# A minibinder against the Fusibacter UPF0246 protein F3D3_2818

Target sequence: MKIIMSPSKTQRTPSSESPLCYSPEKHITYFSPEQDTLTNQVISTLLLEDFSRIYKDKSDYYETHYKNFNKHERLPAIHSYTGLVFKQLELQNYNKADFNYIDQHLIILSALYGMTSPFDPIKPYRLDFQMKIKNLNLYTHWHDYIQALFKENEIIIDLASNEFSKMVTLPKITIHFREDTQGKLINKATFAKMARGKMIHLMTKERIKTVKALKSVTFDGYAFNASISDSNNLYYVRSTNL

Starting binder, 78 residues: QALEIDDDDDADDEEQIEKLLQEFQRAFPDGSIPARVNRRYARAQASDDDGDFQAFLEDLFRLMDLYLADERRRRRRR

Modelled complex:
Amino acid sequence: MKIIMSPSKTQRTPSSESPLCYSPEKHITYFSPEQDTLTNQVISTLLLEDFSRIYKDKSDYYETHYKNFNKHERLPAIHSYTGLVFKQLELQNYNKADFNYIDQHLIILSALYGMTSPFDPIKPYRLDFQMKIKNLNLYTHWHDYIQALFKENEIIIDLASNEFSKMVTLPKITIHFREDTQGKLINKATFAKMARGKMIHLMTKERIKTVKALKSVTFDGYAFNASISDSNNLYYVRSTNL
Amino acid sequence: QALEIDDDDDADDEEQIEKLLQEFQRAFPDGSIPARVNRRYARAQASDDDGDFQAFLEDLFRLMDLYLADERRRRRRR
Repeated sequence: MKIIMSPSKTQRTPSSESPLCYSPEKHITYFSPEQDTLTNQVISTLLLEDFSRIYKDKSDYYETHYKNFNKHERLPAIHSYTGLVFKQLELQNYNKADFNYIDQHLIILSALYGMTSPFDPIKPYRLDFQMKIKNLNLYTHWHDYIQALFKENEIIIDLASNEFSKMVTLPKITIHFREDTQGKLINKATFAKMARGKMIHLMTKERIKTVKALKSVTFDGYAFNASISDSNNLYYVRSTNL
Repeated sequence: QALEIDDDDDADDEEQIEKLLQEFQRAFPDGSIPARVNRRYARAQASDDDGDFQAFLEDLFRLMDLYLADERRRRRRR
């Protein structure tokens, strides 16, 4: 069973004064010479762009950043991203067994690196699959490479956002979070992001390895709703108690 | 609609939070709870303290519950 998640648009910059981040001596890696070639093609093509069109008021920063990409330091992916989903993981409360669970089960998608394990070392970047780069479609660039990395008949739990979810076209089980307003179900993206991160946290702490066990997870008033779910779409609904 | 998707799932976290806070400000114009949540958000943005951000998130959940309950009352009276 694999759990796919989105990267964050924000990342921690490595520094010599940063606390040591846990990384196991042996971990799953999706890095390869082929992946490195695909990543370098993205950077080379991006450097041909007008950075003011893509990055606007940050164009000088990102142009310098990508021109010097070989000089940047790396962090394990799970320790690099700082967005709302990653804050909900509560990595500061992880023991070695928790880190082993995410090594075995968690996949972080990336428009620059394709597919990463939590402990694959990455450099800071700002790039999404929907970004329009002249002469490069990032979905087409990564699609076949990413699909080939999954085992045949792998159970894929989809906790990624729509943009990143689209990259995985194999059979998968998508997890949906909804707020119940008197029988009307609405999606609030901020709460859905928090819920995706908390779901990964609870799956980690509870060593969840089956879809049956996943359906029993509850938190923050969210509970699995079988009546609106099917085999490929699991809905968790939060109701107010007022 | 029981299964409506109504937010941009791929927007920046800060953009989504700020849009949500504006929605709450319009819903609660007398303002004490939204004002506290806005102040905690500003503190969390100015600080690298995880405790400040966690306090903001706890207030955000409480405010969402109040917002959903207020919407329910308005619907019943119409």

The site combined a polar, lysine-rich region with a partly nonpolar helical surface. An acidic binder loop ran past target Lys9, Ser161 to Glu163 and Asn187 to Ala189, while binder helices 1 and 3 lay against target Leu84, Thr190, Phe191 and Met194. All structures and binding changes described here were computed, and none was checked by experiment.

Each candidate was compared with the reference, the best design up to that point, beginning with the starting binder.

## The acidic loop and the near end of helix 3

Asp6Tyr was predicted to weaken binding. Binder Asp6 had rested against target Asn187 and hydrogen-bonded to its backbone. With tyrosine the complex could not be modelled reliably, so any clash from the bulky ring remained conjecture.

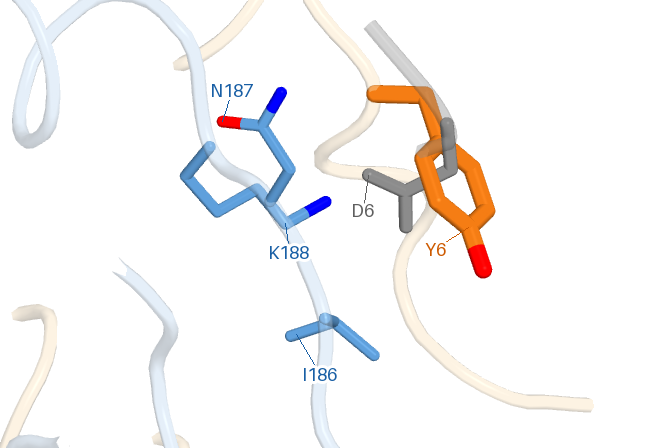
Asp6Tyr overlaid on the reference pose near target Ile186, Asn187 and Lys188, with the old side chain gray, the new one orange and target residues blue. These views use one predicted model apiece and draw its polar contacts as dashes; only those that persist from model to model count as bonds in the text.

With Asp6Gly, predicted binding was essentially unchanged. Glycine made no lasting contact, and neighbouring binder Asp7 let go of target Lys188 and Ala189. The aspartate at position 6 thus seemed dispensable, which suggested that tyrosine had suffered from what it added. The reference kept Asp6.

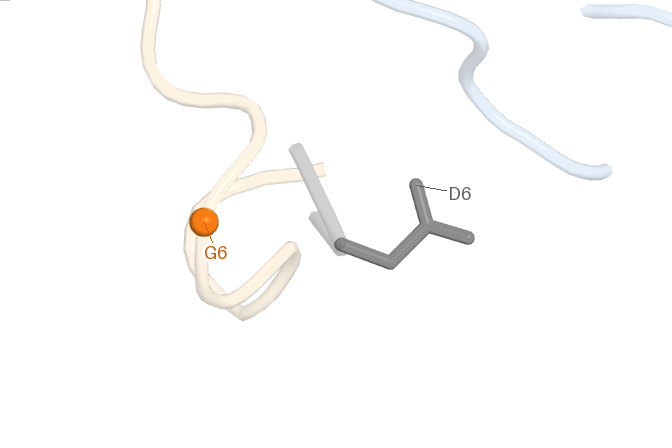
Asp6Gly with the old binder overlaid on the new pose, and no target residue near enough to draw.

Phe53Leu gave weaker predicted binding. In helix 3, binder Phe53 had lain against target Leu84 and Lys87. The leucine candidate yielded no trustworthy pose, but a smaller, branched side chain may have covered that surface less well than a flat ring.

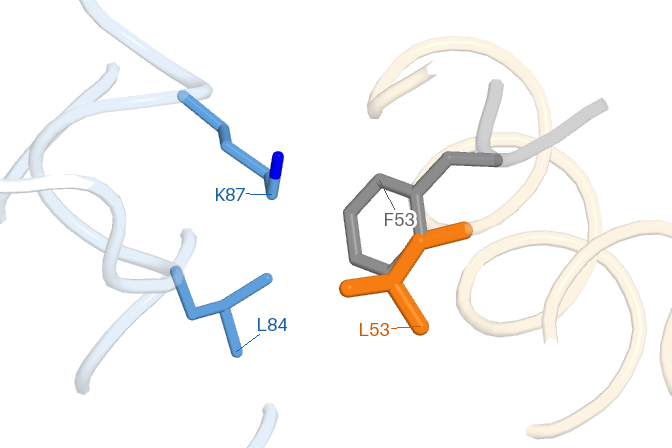
Phe53Leu overlaid on the reference pose beside target Leu84 and Lys87.

Asp10Pro was predicted to diminish binding. Binder Asp10 had hydrogen-bonded to target Ser161 and the Glu163 backbone, and through its own backbone to Lys9. Proline kept only a backbone hydrogen bond, now to target Arg126. The pose shifted, and binder Glu4 replaced Asp7 against target Lys188 and Ala189. Losing the carboxylate probably unmoored the loop, and proline's rigidity may have contributed.

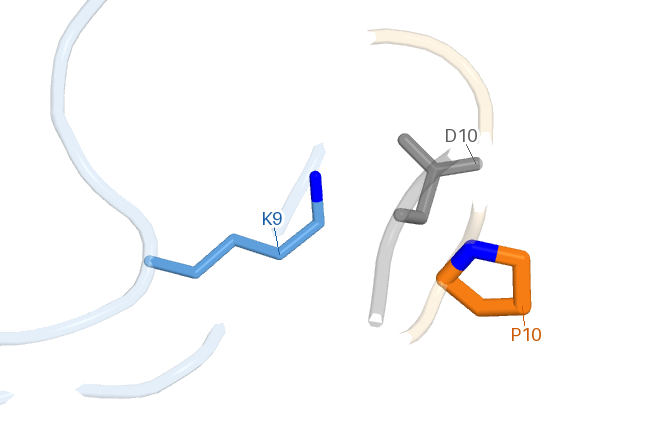
Asp10Pro with the old binder overlaid on the new pose, near target Lys9.

## Along helix 3

Leu57Phe was predicted to strengthen binding. Binder Leu57 had reached only target Met194, whereas phenylalanine also met Leu84, Lys87 and Gln88. The ring apparently bridged two target helices, using the nonpolar stems of lysine and glutamine as packing surface. Elsewhere, binder Asp48 gained a salt bridge to target Lys87, and binder Gln16 stopped packing against target Lys193. This candidate became the reference.

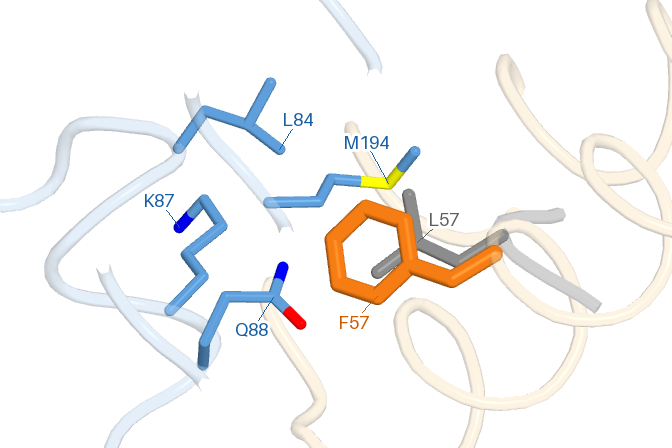
Leu57Phe among target Leu84, Lys87, Gln88 and Met194.

Ala69Leu left predicted binding about where it was. Binder Ala69 had only grazed target Leu242, and leucine found no stable partner. Extra nonpolar bulk seemed to offer nothing at this edge, and alanine stayed.

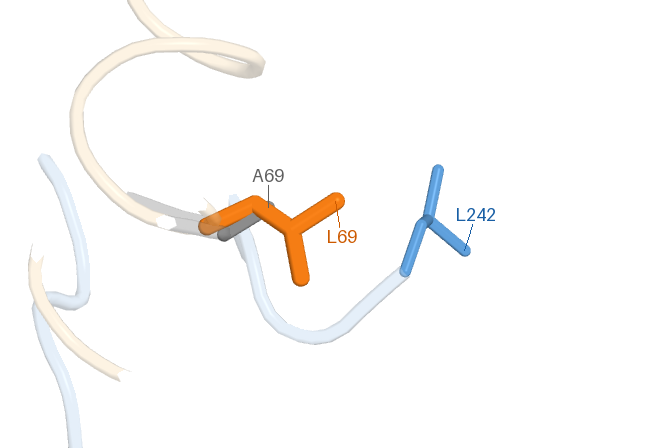
Ala69Leu near target Leu242.

For Phe57Met, predicted binding was weaker. Methionine held target Met194 but gave up Leu84, Lys87 and Gln88, and the salt bridge from binder Asp48 disappeared. Binder Phe53 picked up target Leu84, evidently without making up the loss. Like leucine, methionine seemed to lack the breadth for this spot.

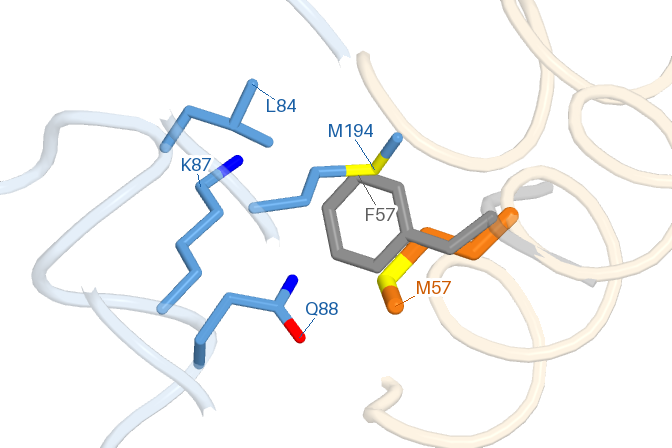
Phe57Met with target Leu84, Lys87, Gln88 and Met194.

Phe61Val was predicted to diminish binding. One turn further along, binder Phe61 had nestled among target Phe191, Met194, Asp220, Tyr222 and Arg238. Valine missed Tyr222 and merely brushed the others, and binder Asp50 lost a hydrogen bond to target Gln92. The short side chain probably left this hollow underfilled.

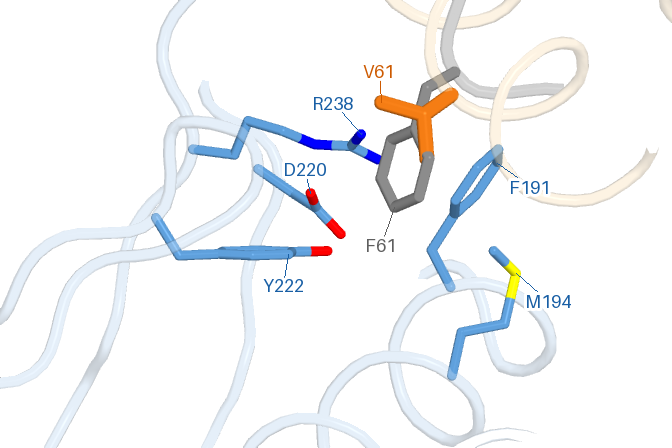
Phe61Val among target Phe191, Met194, Asp220, Tyr222 and Arg238.

## The N-terminal segment and helix 1

Leu3Phe made no appreciable difference to predicted binding. Binder Leu3 had skimmed target Ile186, and phenylalanine skimmed both Ile186 and Lys188. A ring on this loop apparently had nowhere to settle, so the change was not kept.

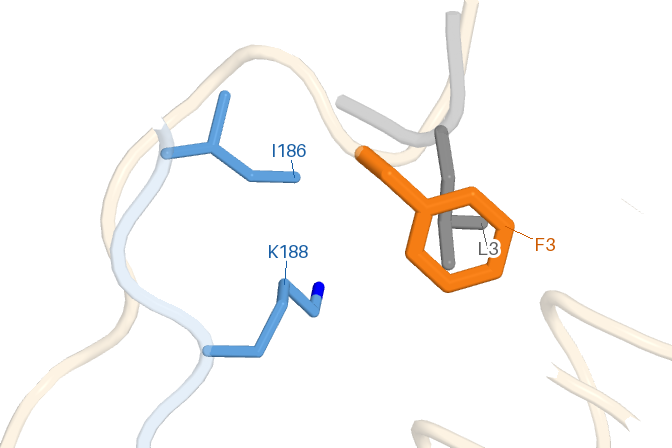
Leu3Phe beside target Ile186 and Lys188.

Gln16Leu was predicted to boost binding. In helix 1, binder Gln16 had hydrogen-bonded to target Lys193. Leucine instead packed against Ala189 and Lys193, with a backbone hydrogen bond to Thr190. The loop gained too: the backbones of binder Glu4 and Asp9 bonded to target Lys188 and Lys193, respectively, and binder Asp12 paired with target Lys9. Binder Leu60 and Met64 lost some packing. Covering the alanine and the lysine stem was plausibly worth more than a polar bond that water could also supply. This became the new reference.

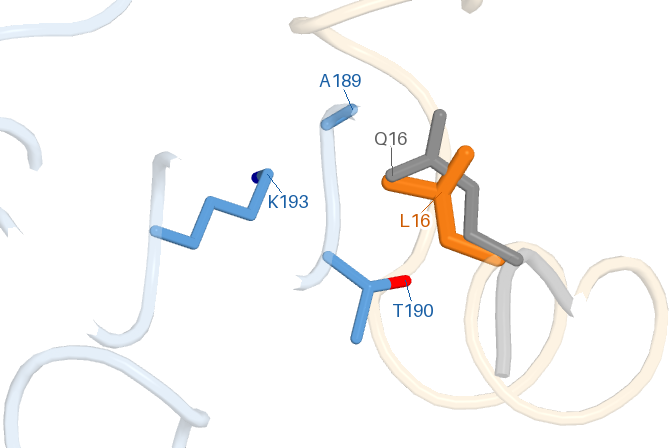
Gln16Leu against target Ala189, Thr190 and Lys193.

With Asp10Gly, predicted binding was much weaker. In this reference, binder Asp10 hydrogen-bonded to target Lys9, Gln130, Ser161 and the Glu163 backbone. Glycine kept only glancing contacts, and binder Glu4, Ile5 and Asp9 each lost a hold on the target. Since both rigid proline and flexible glycine had fared poorly, the aspartate's hydrogen bonds probably anchored the loop, despite the like charge of target Glu163 nearby.

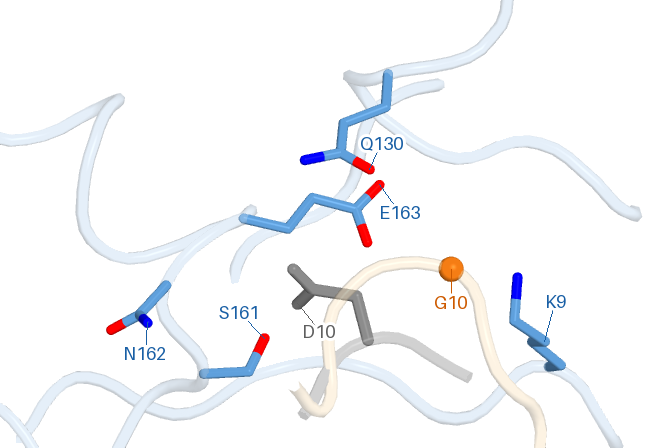
Asp10Gly among target Lys9, Gln130, Ser161, Asn162 and Glu163.

Predicted binding held steady with Ala2Gln. Neither residue engaged the target consistently, as might be expected at a free chain end. A new backbone hydrogen bond between binder Asp7 and target Asn187 brought no evident benefit, and the reference stood.

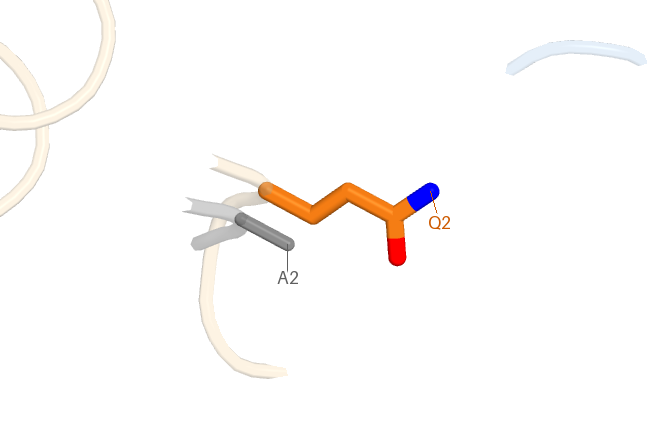
Ala2Gln, with no target residue close enough to show.

## Helix 1 opposite target Leu84

Ile17Tyr was predicted to weaken binding sharply. Binder Ile17 had made only light contact with target Leu84 and Thr190, and the tyrosine candidate could not be placed with confidence. Those slight contacts did not explain so large an effect.

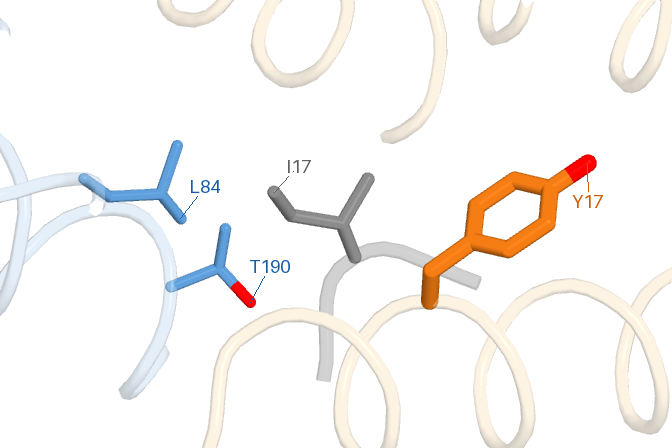
Ile17Tyr near target Leu84 and Thr190.

Ile17His gave far weaker predicted binding, and likewise no dependable model of the complex. Both replacements put a rigid ring with polar atoms in place of an aliphatic side chain. The space may have been too tight or too nonpolar for them, or isoleucine may have supported the binder's own fold.

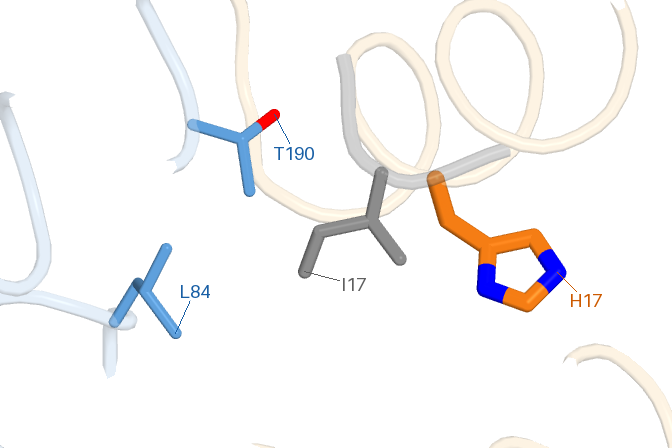
Ile17His near target Leu84 and Thr190.

## Helices 3 and 1 around target Leu84

Phe57Met, now in the reference carrying Leu16, was predicted to weaken binding. Methionine retained target Gln88 and Met194 but lost Leu84 and Lys87. Binder Phe53 again took up Leu84, while binder Asp9 lost its backbone bond to target Lys193. The preference for the ring thus held in both backgrounds.

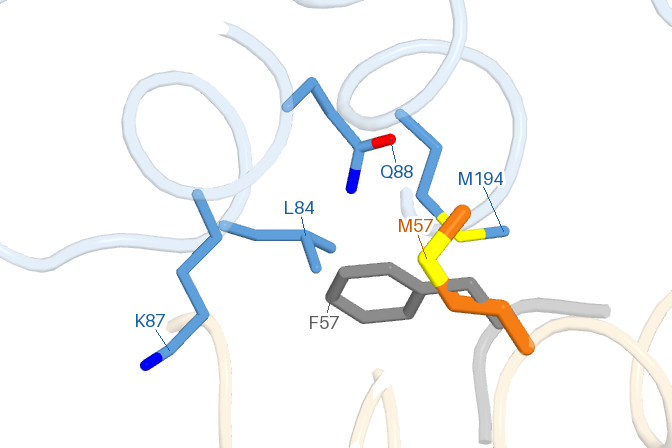
Phe57Met in the Leu16 background, with target Leu84, Lys87, Gln88 and Met194.

Asp13His was predicted to diminish binding greatly. Binder Asp13 had packed against target Leu84, hydrogen-bonded to its backbone and formed a salt bridge with Lys193. No credible pose emerged with histidine, which is larger and lacks the negative charge, and so presumably could not serve both partners.

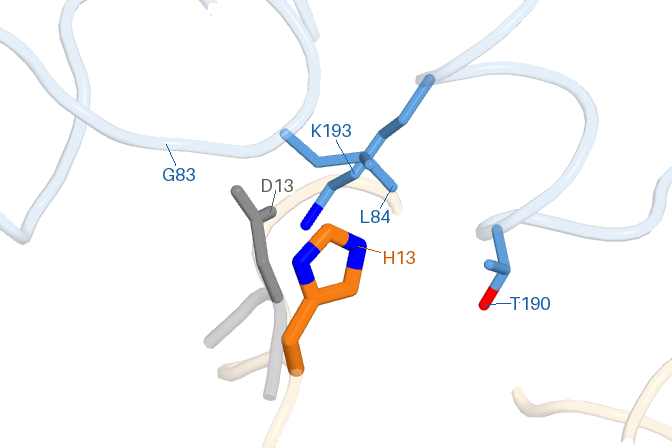
Asp13His among target Gly83, Leu84, Thr190 and Lys193.

## The whole interface

The best design carried Gln16Leu/Leu57Phe. Its interface was modelled with confidence, and its predicted binding was far stronger than that of the starting binder.

Final binder: QALEIDDDDDADDEELIEKLLQEFQRAFPDGSIPARVNRRYARAQASDDDGDFQAFFEDLFRLMDLYLADERRRRRRR

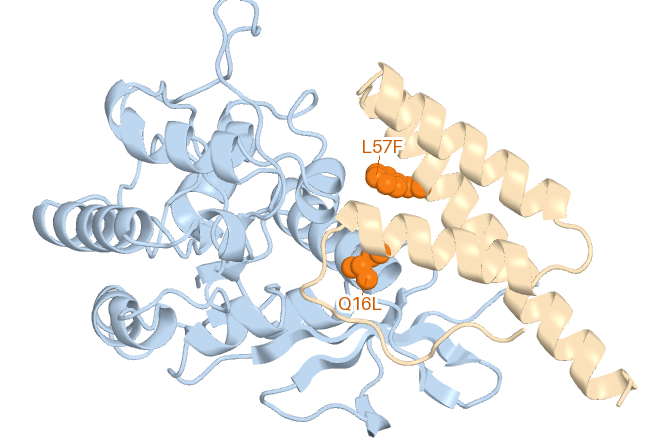
The final complex, with the target pale blue, the binder pale orange and the changed side chains as orange spheres.

The predictions favored broad aromatic side chains along binder helix 3: Phe53 against target Lys87, Phe57 spanning Leu84 to Met194, and Phe61 beside Phe191 and Arg238. Smaller or more flexible replacements were disfavored at each. In helix 1 they favored aliphatic residues, with Leu16 over target Ala189 and Lys193, and Ile17 rather than a polar ring.

On the polar side, they favored keeping binder Asp10 for its hydrogen bonds around target Ser161, and Asp13 for target Lys193 and the Leu84 backbone. Binder position 6 tolerated glycine but not tyrosine, and the larger side chains tried at positions 2, 3 and 69 gained nothing. Overall, the models favored nonpolar bulk where the target's helices offered a surface to cover, with the anchoring aspartates left intact.